Client: The target is a phage envelope protein from Legionella, possibly a single domain: MKPSTEAIAFIKQSLDGCFNNTIIFPEHVKKLAEMGVIRYEVDLKANHIDYYFNDKTTHREEIALTQTAVNNNFDKESVQKTISAIQQQMIDYPTFLERIVAAGTQKYVVDIIAQQVIYQGMEEQLIEDFPKTEQKQSIPCE

The starting antibody Fv, with heavy (H:) and light (L:) chains each numbered sequentially, is: VH: QVQLQESGAEVMKPGASVKISCKATGYTLNLNHMEWMKQRPGGGLEYIGEIFTRSGKIYYNEKFKGKATFTADTSSNTAYMQLSSLTSEDSAVYYCARKYGRDYYWGQGTTLTVSS VL: DIELTQSPATLSVTPGDSVSLSCRASQSVGNFLHWYQQKSHEPPRLLIKYVNTLESGIPSRFSGSGSGTDFTLSINSVETEDFGMYFCGQVVDLPKTFGGGTKLEIK

Folding the sequences together gives this model.
Amino acid sequence: MKPSTEAIAFIKQSLDGCFNNTIIFPEHVKKLAEMGVIRYEVDLKANHIDYYFNDKTTHREEIALTQTAVNNNFDKESVQKTISAIQQQMIDYPTFLERIVAAGTQKYVVDIIAQQVIYQGMEEQLIEDFPKTEQKQSIPCE
Amino acid sequence: QVQLQESGAEVMKPGASVKISCKATGYTLNLNHMEWMKQRPGGGLEYIGEIFTRSGKIYYNEKFKGKATFTADTSSNTAYMQLSSLTSEDSAVYYCARKYGRDYYWGQGTTLTVSS
Amino acid sequence: DIELTQSPATLSVTPGDSVSLSCRASQSVGNFLHWYQQKSHEPPRLLIKYVNTLESGIPSRFSGSGSGTDFTLSINSVETEDFGMYFCGQVVDLPKTFGGGTKLEIK
């Protein structure tokens, strides 16, 4: 079983919005949740995004997320600084991706149900809760 | 192709103010961010600050607070930097720059000469 | 503010020579250091991002290394088009700051 054509088209449009700064993280997540997505996994090493639906179907977007080489050493502090910068709107989503890769992030998981983002390095990870309600209307995608 | 076009060279007297413009043009154009830099002859680059037009957020390097003021007109895709109370120390080339997608674009530079 | 100190101030070389340019930060910048090239009468351009990632279209004779506080830009077999100014810049903290530059000039 596979996701509907409408869900896939919506994912592509919403993802384009993230890269073009025309959509923000809360709206991106809201749209994905309305289409039944419960989590998605951004693989920065393999350059694809896997979307997991509540009906147990999955969808993969093959996309060039970043050209920056993945650092094998996970620098948790640098990842935290980068998360703060995007939440304060001091950087955009393409810059965010470049920085977390340079800081050693190989993959991150957006768990919509748990409302957490898990940043994974080679041997370490960092768990961050979703931004609080007052911040959501201005924060770029993550 | 994206281009940043700055206003032309300026010769000003001490104490005056000047407003430098930076117009973004191209096929896929949406002004939402601009950075500003200063470069004096023989000197390195100095970051003045940046403006995010979507959020209205502005950051000024402490060295330029009170000197530089950023504004933007999103309908014309133009960012502005005003420099006030000009002195000879303000004589420099001023650049606007922005990151769009994966590429970083620079204006051609605006030469400001402050002379008595 | 994070200070970046570049050395030497000037390098005089003959085309074909290999060179190294140094950049030292007053405190750790992690891997958040970039290198810029500026030719006469042109704006700067980004050459290398995040220590060692070449921008699109930058020749492979350019390379970068280092981490934390000590960084090096290397050019293997300098070509005539490489002469000009080179700046390092950090993007870990605001304000963004730049080194004073190294002038690469023909001997």
């Amino acid at each position: 079983m596979k996701p509907s054509t409408e869900a896939i088209a919506f994912i592509k449009q919403s993802l384009d919005g993230c890269f073009n700064n025309t959509i923000i993280f809360p709206e991106h997540v809201k749209k994905l949740a309305e289409m039944g997505v419960i989590r998605y996994e951004v693989d920065l090493k393999a350059n694809h995004i896997d979307y997991y639906f509540n009906d147990k179907t999955t969808h993969r977007e093959e996309i060039a997320l970043t050209q920056t080489a993945v650092n094998n050493n996970f620098d948790k502090e640098s990842v935290q600084k980068t998360i703060s910068a995007i939440q304060q709107q001091m950087i955009d989503y393409p810059t965010f991706l470049e920085r977390i890769v340079a800081a050693g992030t190989q993959k991150y998981v957006v768990d919509i149900i748990a409302q957490q983002v898990i940043y994974q390095g080679m041997e370490e990870q960092l768990i961050e809760d979703f931004p609080k309600t007052e911040q959501k209307q201005s924060i770029p995608c993550e | 192709q994206v281009q940043l076009q700055e206003s032309g060279a300026e010769v000003m007297k001490p104490g005056a103010s000047v407003k430098i413009s930076c117009k973004a043009t191209g096929y896929t154009l949406n002004l939402n961010h601009m950075e500003w830099m200063k470069q004096r002859p023989g000197g390195g680059l100095e970051y003045i600050g940046e403006i995010f037009t979507r959020s209205g957020k502005i950051y000024y390097n402490e060295k330029f607070k009170g000197k530089a003021t950023f504004t933007a007109d999103t309908s014309s895709n133009t960012a502005y930097m005003q420099l006030s109370s000009l002195t000879s120390e303000d004589s420099a080339v001023y650049y606007c720059a922005r990151k769009y997608g994966r590429d970083y674009y620079w204006g051609q530079g605006t030469t400001l000469t402050v002379s008595s | 503010d994070i200070e970046l100190t570049q050395s030497p101030a000037t390098l005089s070389v003959t085309p074909g020579d290999s060179v190294s340019l140094s950049c030292r930060a007053s405190q750790s910048v992690g891997n958040f250091l970039h290198w810029y090239q500026q030719k006469s009468h042109e704006p700067p351009r980004l050459l290398i991002k995040y220590v060692n990632t070449l921008e699109s279209g930058i020749p492979s004779r350019f390379s970068g290394s280092g981490s934390g506080t000590d960084f090096t830009l290397s050019i293997n077999s300098v070509e005539t088009e490489d002469f000009g100014m080179y700046f390092c810049g950090q993007v870990v903290d605001l304000p963004k700051t730049f080194g004073g530059g190294t002038k690469l000039e023909i001997k």

Consultant: Every structure and binding change here comes from computer prediction, not laboratory measurement.

Client: In the first trial, would you expect L:Tyr50Arg to destabilise the complex?

Consultant: Yes, it is likely much less stable. In CDR-L2, the tyrosine lies against the target's Thr68 and its helical residues Glu98, Arg99 and Ala102. With arginine, the antibody has no reliable placement. Losing a broad aromatic face over that helix is a plausible cause.

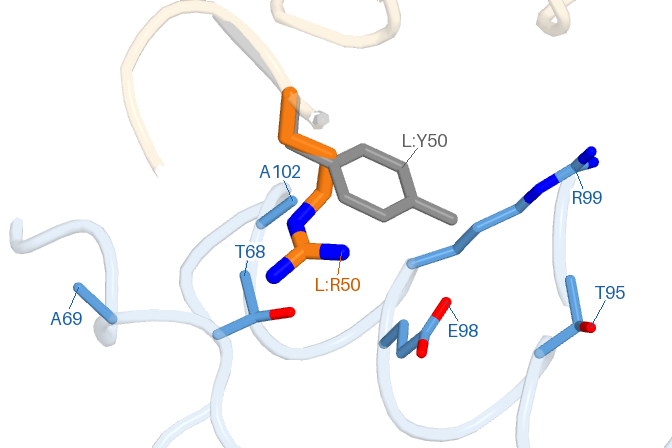
L:Tyr50Arg, laid onto the earlier pose near Thr68, Glu98, Arg99 and Ala102, with the old side chain gray, the new one orange and target residues blue. Throughout, dashed lines are the polar contacts of just the one model drawn; the discussion ignores those that don't recur across predictions.

Client: Is L:Tyr50Asp/L:Val92Pro a favourable change?

Consultant: No, it is predicted to be strongly unfavourable, and the binding position becomes uncertain. Aspartate is too short to cover the tyrosine's patch. Proline constrains CDR-L3 where valine only grazed the target's Lys81. Either could contribute.

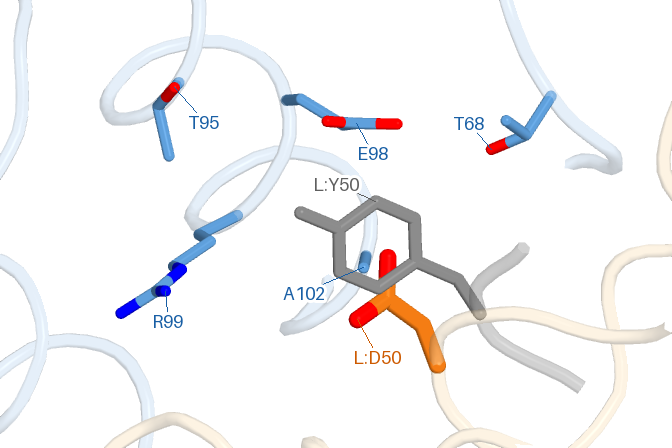
L:Tyr50Asp beside the target's Thr68, Glu98, Arg99 and Ala102.

Client: Suppose someone swaps in H:Arg102Trp/L:Tyr50Lys. Is that an upgrade?

Consultant: No, a large predicted downgrade, with no dependable pose. In CDR-H3, the arginine hydrogen-bonds to the backbone of the target's Ala64 and Leu65, which bulky tryptophan may be unable to reach. Lysine also removes the tyrosine ring, so the blame cannot be divided.

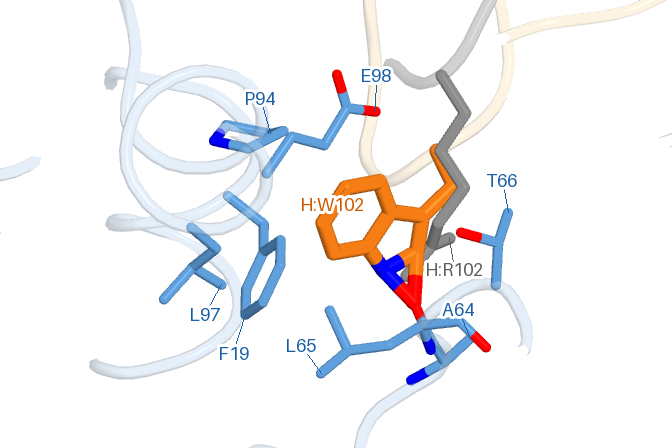
H:Arg102Trp near the target's Ala64, Leu65, Thr66 and Pro94.

Client: What does H:Ser55Lys/L:Tyr50Asn do to binding?

Consultant: Decline, and a steep one in the prediction. The CDR-H2 serine rests against the target's Gln89, where lysine adds length and charge. Asparagine is neutral but cannot match the tyrosine's surface. No trustworthy pose emerges to show which matters more.

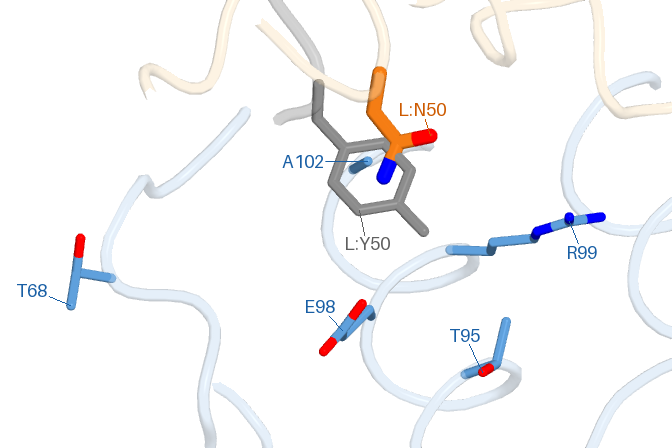
L:Tyr50Asn with the target's Thr68, Glu98, Arg99 and Ala102.

Client: Does H:Lys99Ile bind more tightly than the best design so far?

Consultant: No, predicted binding is far weaker, and the docking is unresolved. This CDR-H3 lysine hydrogen-bonds to the target's Thr95 and forms a salt bridge with Glu98. Isoleucine can do neither, and as the only mutation here it suggests that this charged anchor matters.

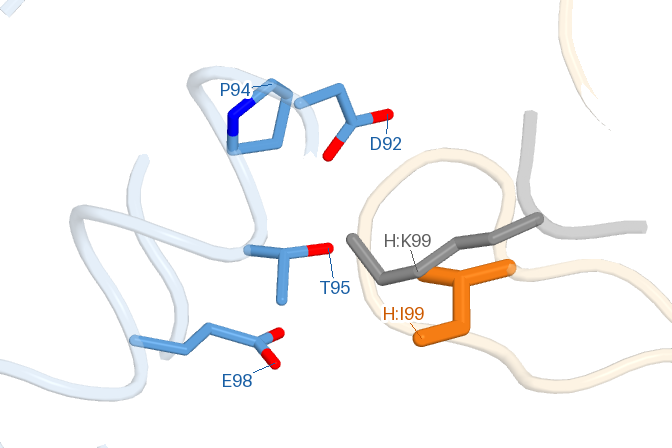
H:Lys99Ile near the target's Asp92, Pro94, Thr95 and Glu98.

Client: Does H:Arg102Gly/L:Tyr50Leu cost us anything?

Consultant: Yes, much of the predicted binding, along with any settled pose. Glycine gives up the arginine's hydrogen bonds to the target backbone. Leucine is hydrophobic but lacks the tyrosine's flat ring and hydroxyl, so greasiness alone may not suffice, though the pairing leaves that open.

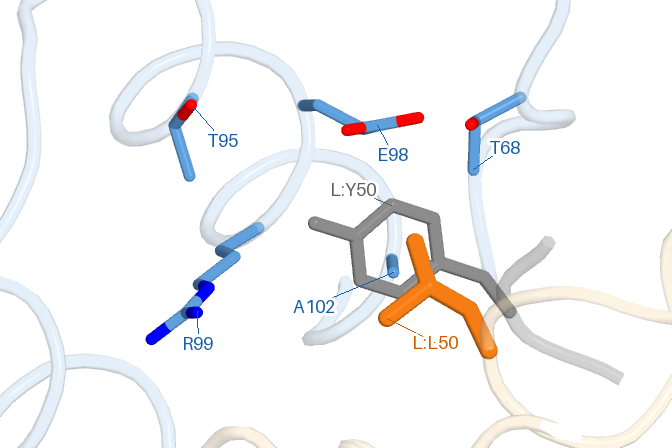
L:Tyr50Leu beside the target's Thr68, Glu98, Arg99 and Ala102.

Client: Would you expect H:Lys57Trp/L:Tyr50Asp to destabilise the complex?

Consultant: Yes, likely by a wide margin. The CDR-H2 lysine leans on the target's Met90. Tryptophan could in principle suit a methionine, but it arrives with another loss of the tyrosine, and without a credible pose its own effect is unknown.

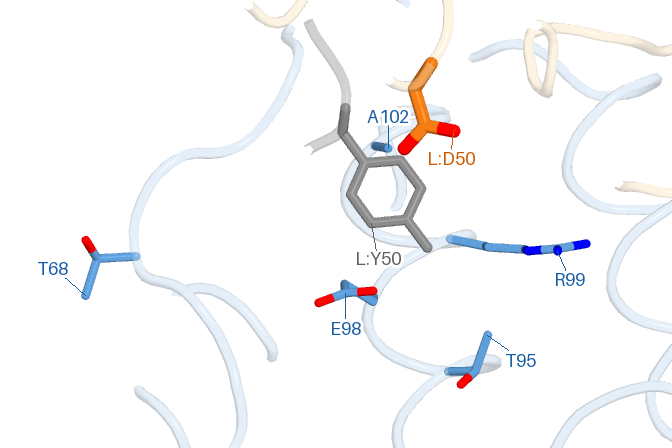
L:Tyr50Asp near the target's Thr68, Thr95, Glu98, Arg99 and Ala102.

Client: Is H:Tyr59Leu/L:Phe32Gln favourable?

Consultant: No, it is computed to be very unfavourable, with the placement in doubt. The CDR-H2 tyrosine only brushes the target's Met90, whereas the CDR-L1 phenylalanine sits against Ser78, Arg99 and Ala102. Polar glutamine may fill that space poorly, although neither mutation is isolated.

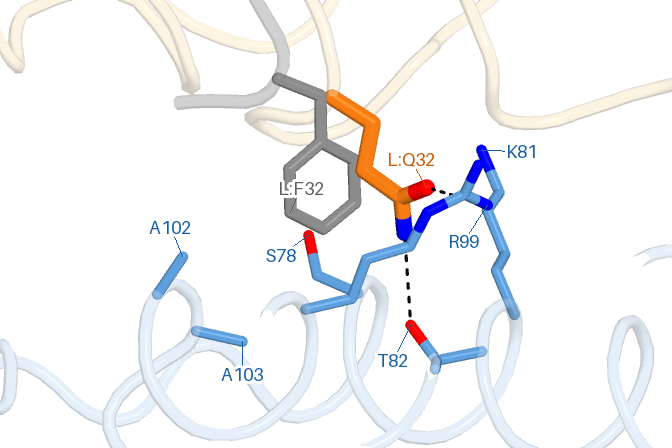
L:Phe32Gln among the target's Ser78, Thr82, Arg99, Ala102 and Ala103.

Client: Would swapping in H:Phe52Met/L:Val91Tyr be an upgrade?

Consultant: No, a predicted downgrade, again with an uncertain pose. Flexible methionine replaces a CDR-H2 ring that contacts the target's Met90. In CDR-L3, a large tyrosine replaces a valine just within reach of the target's Arg99. Looser packing or crowding could be responsible.

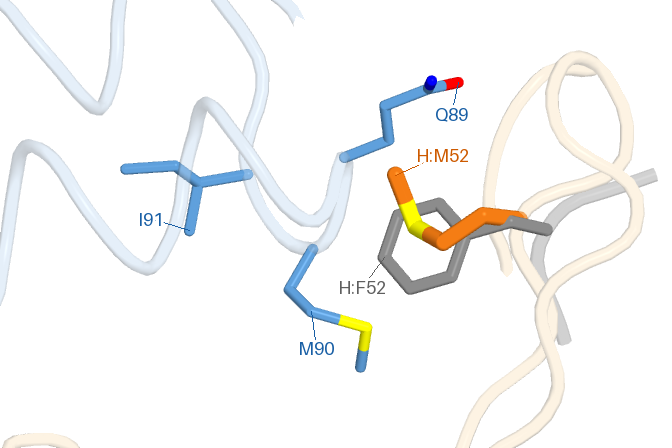
H:Phe52Met beside the target's Gln89, Met90 and Ile91.

Client: How would you sum up H:Lys57Val?

Consultant: Improvement, as modelled. The lysine lay against the target's Met90, while valine nestles against neighbouring Gln89. The lysine had no salt bridge to lose, and a compact, uncharged side chain may fit this loop better. This becomes the best design so far.

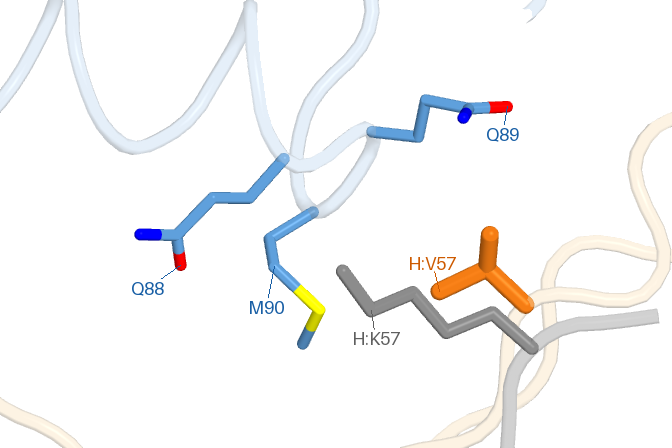
H:Lys57Val next to the target's Gln88, Gln89 and Met90.

Client: Does adding H:Gly101Leu/H:Arg102Gly make it bind more tightly?

Consultant: No, binding is expected to be weaker. H:Gly101 skimmed the target's Pro94, but leucine finds no lasting partner. H:Arg102 hydrogen-bonded to the Ala64 backbone and touched Gln67, while glycine scarcely reaches Thr66 and Glu98. H:Ser55 and H:Val57 gain contacts with Gln89 and Met90 respectively, but L:Val91 loses the target's Arg99. Reshaping CDR-H3 may be the cost, and both mutations are dropped.

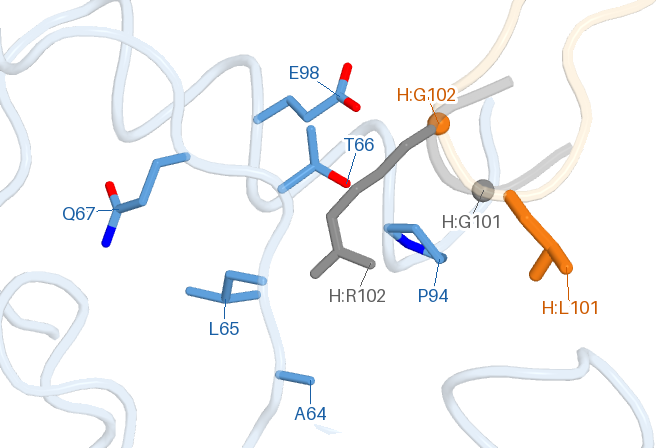
H:Gly101Leu/H:Arg102Gly near the target's Ala64, Thr66, Gln67, Pro94 and Glu98.

Client: Is there a binding cost to H:Tyr100Val/L:Val92Leu?

Consultant: No, it gains predicted binding. L:Val92 hardly reached the target's Lys81, whereas the longer leucine settles against both Ser78 and Lys81, plausibly filling a gap beside that helix. Neither tyrosine nor valine at H:100 holds a target contact, though an indirect effect is possible. H:Arg102 trades its Ala64 hydrogen bond for contact with Thr66. Both mutations join H:Lys57Val in the best design so far.

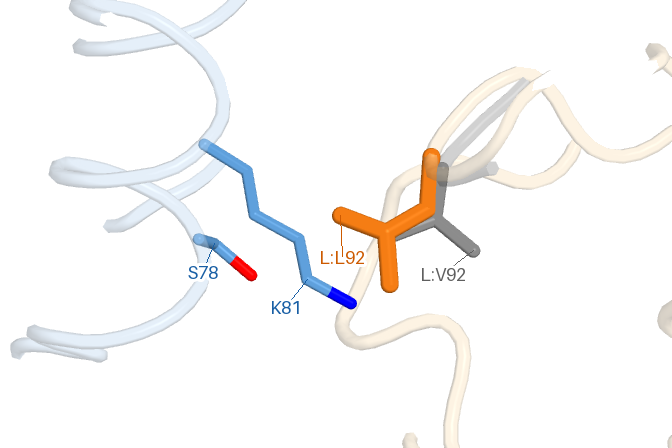
L:Val92Leu with the target's Ser78 and Lys81.

Client: Would you expect H:Leu31Asn/H:Asn32His to destabilise that complex?

Consultant: No, it is likely stabilised. In CDR-H1, the leucine had no consistent partner, but the new asparagine's backbone hydrogen-bonds to the target's Asn21. H:32 stays peripheral, grazing Asn20 and Asn21 before, and Asn21 and Asp92 after. Next door, H:His33 gains a hydrogen bond to the Gln89 backbone and contacts with Met90 and Ile91, while H:Phe52 leaves Met90. The pair may work by reseating the loop, and both are kept.

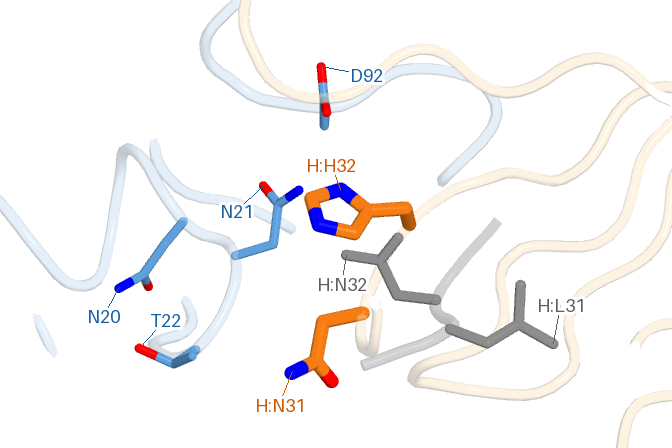
H:Leu31Asn/H:Asn32His near the target's Asn20, Asn21 and Asp92, with the old binder laid onto the new pose.

Client: Is H:Arg102Gly/L:Phe32Leu favourable?

Consultant: It is predicted to be about neutral. Glycine loses the arginine's contact with the target's Thr66 and only brushes Glu98. Leucine keeps the target's Arg99 but gives up Ser78, Ala102 and Ala103. Meanwhile L:Tyr50 gains a hydrogen bond to Glu98 and L:Asp93 a contact with Lys81, which may compensate. Neither mutation is carried forward.

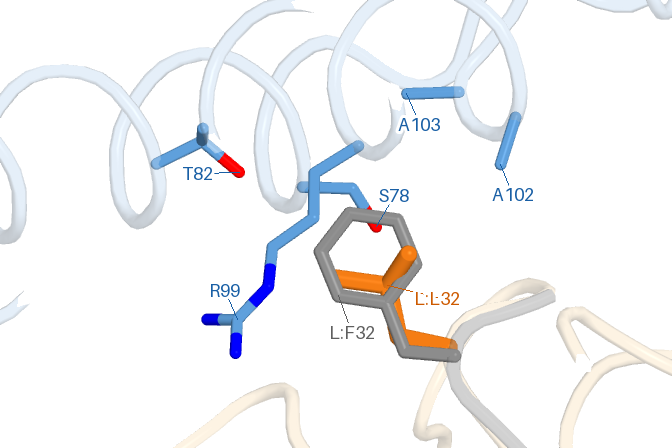
L:Phe32Leu among the target's Ser78, Thr82, Arg99, Ala102 and Ala103.

Client: Which design comes out best overall?

Consultant: The one carrying H:Leu31Asn/H:Asn32His/H:Lys57Val/H:Tyr100Val/L:Val92Leu. It is predicted to bind far better than the start, with a confidently modelled interface: VH: QVQLQESGAEVMKPGASVKISCKATGYTLNNHHMEWMKQRPGGGLEYIGEIFTRSGVIYYNEKFKGKATFTADTSSNTAYMQLSSLTSEDSAVYYCARKVGRDYYWGQGTTLTVSS VL: DIELTQSPATLSVTPGDSVSLSCRASQSVGNFLHWYQQKSHEPPRLLIKYVNTLESGIPSRFSGSGSGTDFTLSINSVETEDFGMYFCGQVLDLPKTFGGGTKLEIK

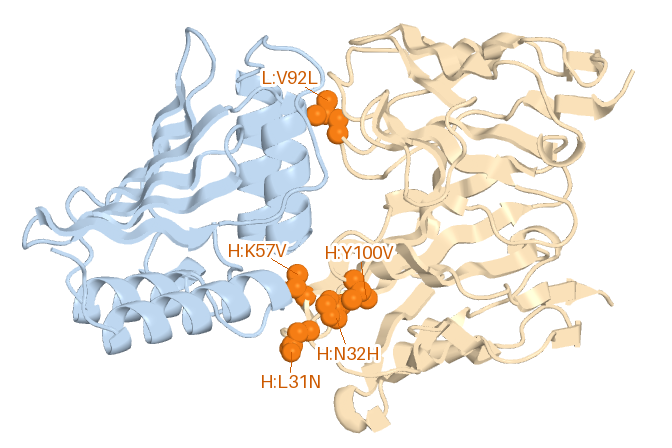
The whole final complex, with the target pale blue, the binder pale orange and side chains that differ from the start as orange spheres.

Client: So what does this target want from a binder?

Consultant: On the helix carrying Thr95, Glu98, Arg99 and Ala102, the predictions favour aromatic cover from L:Tyr50 and positive charge from H:Lys99 and L:Lys49, which both pair with Glu98. L:Phe32 adds hydrophobic packing, though leucine is tolerated alongside H:Arg102Gly. Beside Ser78 and Lys81, they favour leucine at L:92, with acidic L:Asp93 forming a salt bridge to Lys81.

The target's Gln89 and Met90 loop appears to suit compact H:Val57, aromatic H:Phe52 and H:Tyr59, and hydrogen bonds from H:His33 and H:Ser55. Around Asn21, the favoured contacts are hydrogen bonds from H:Arg54 and the H:Asn31 backbone.

Avoid removing the charge at H:Lys99 or replacing L:Tyr50. Every variant lacking that tyrosine is predicted to fare far worse, although only arginine was tried alone and no other aromatic was tried.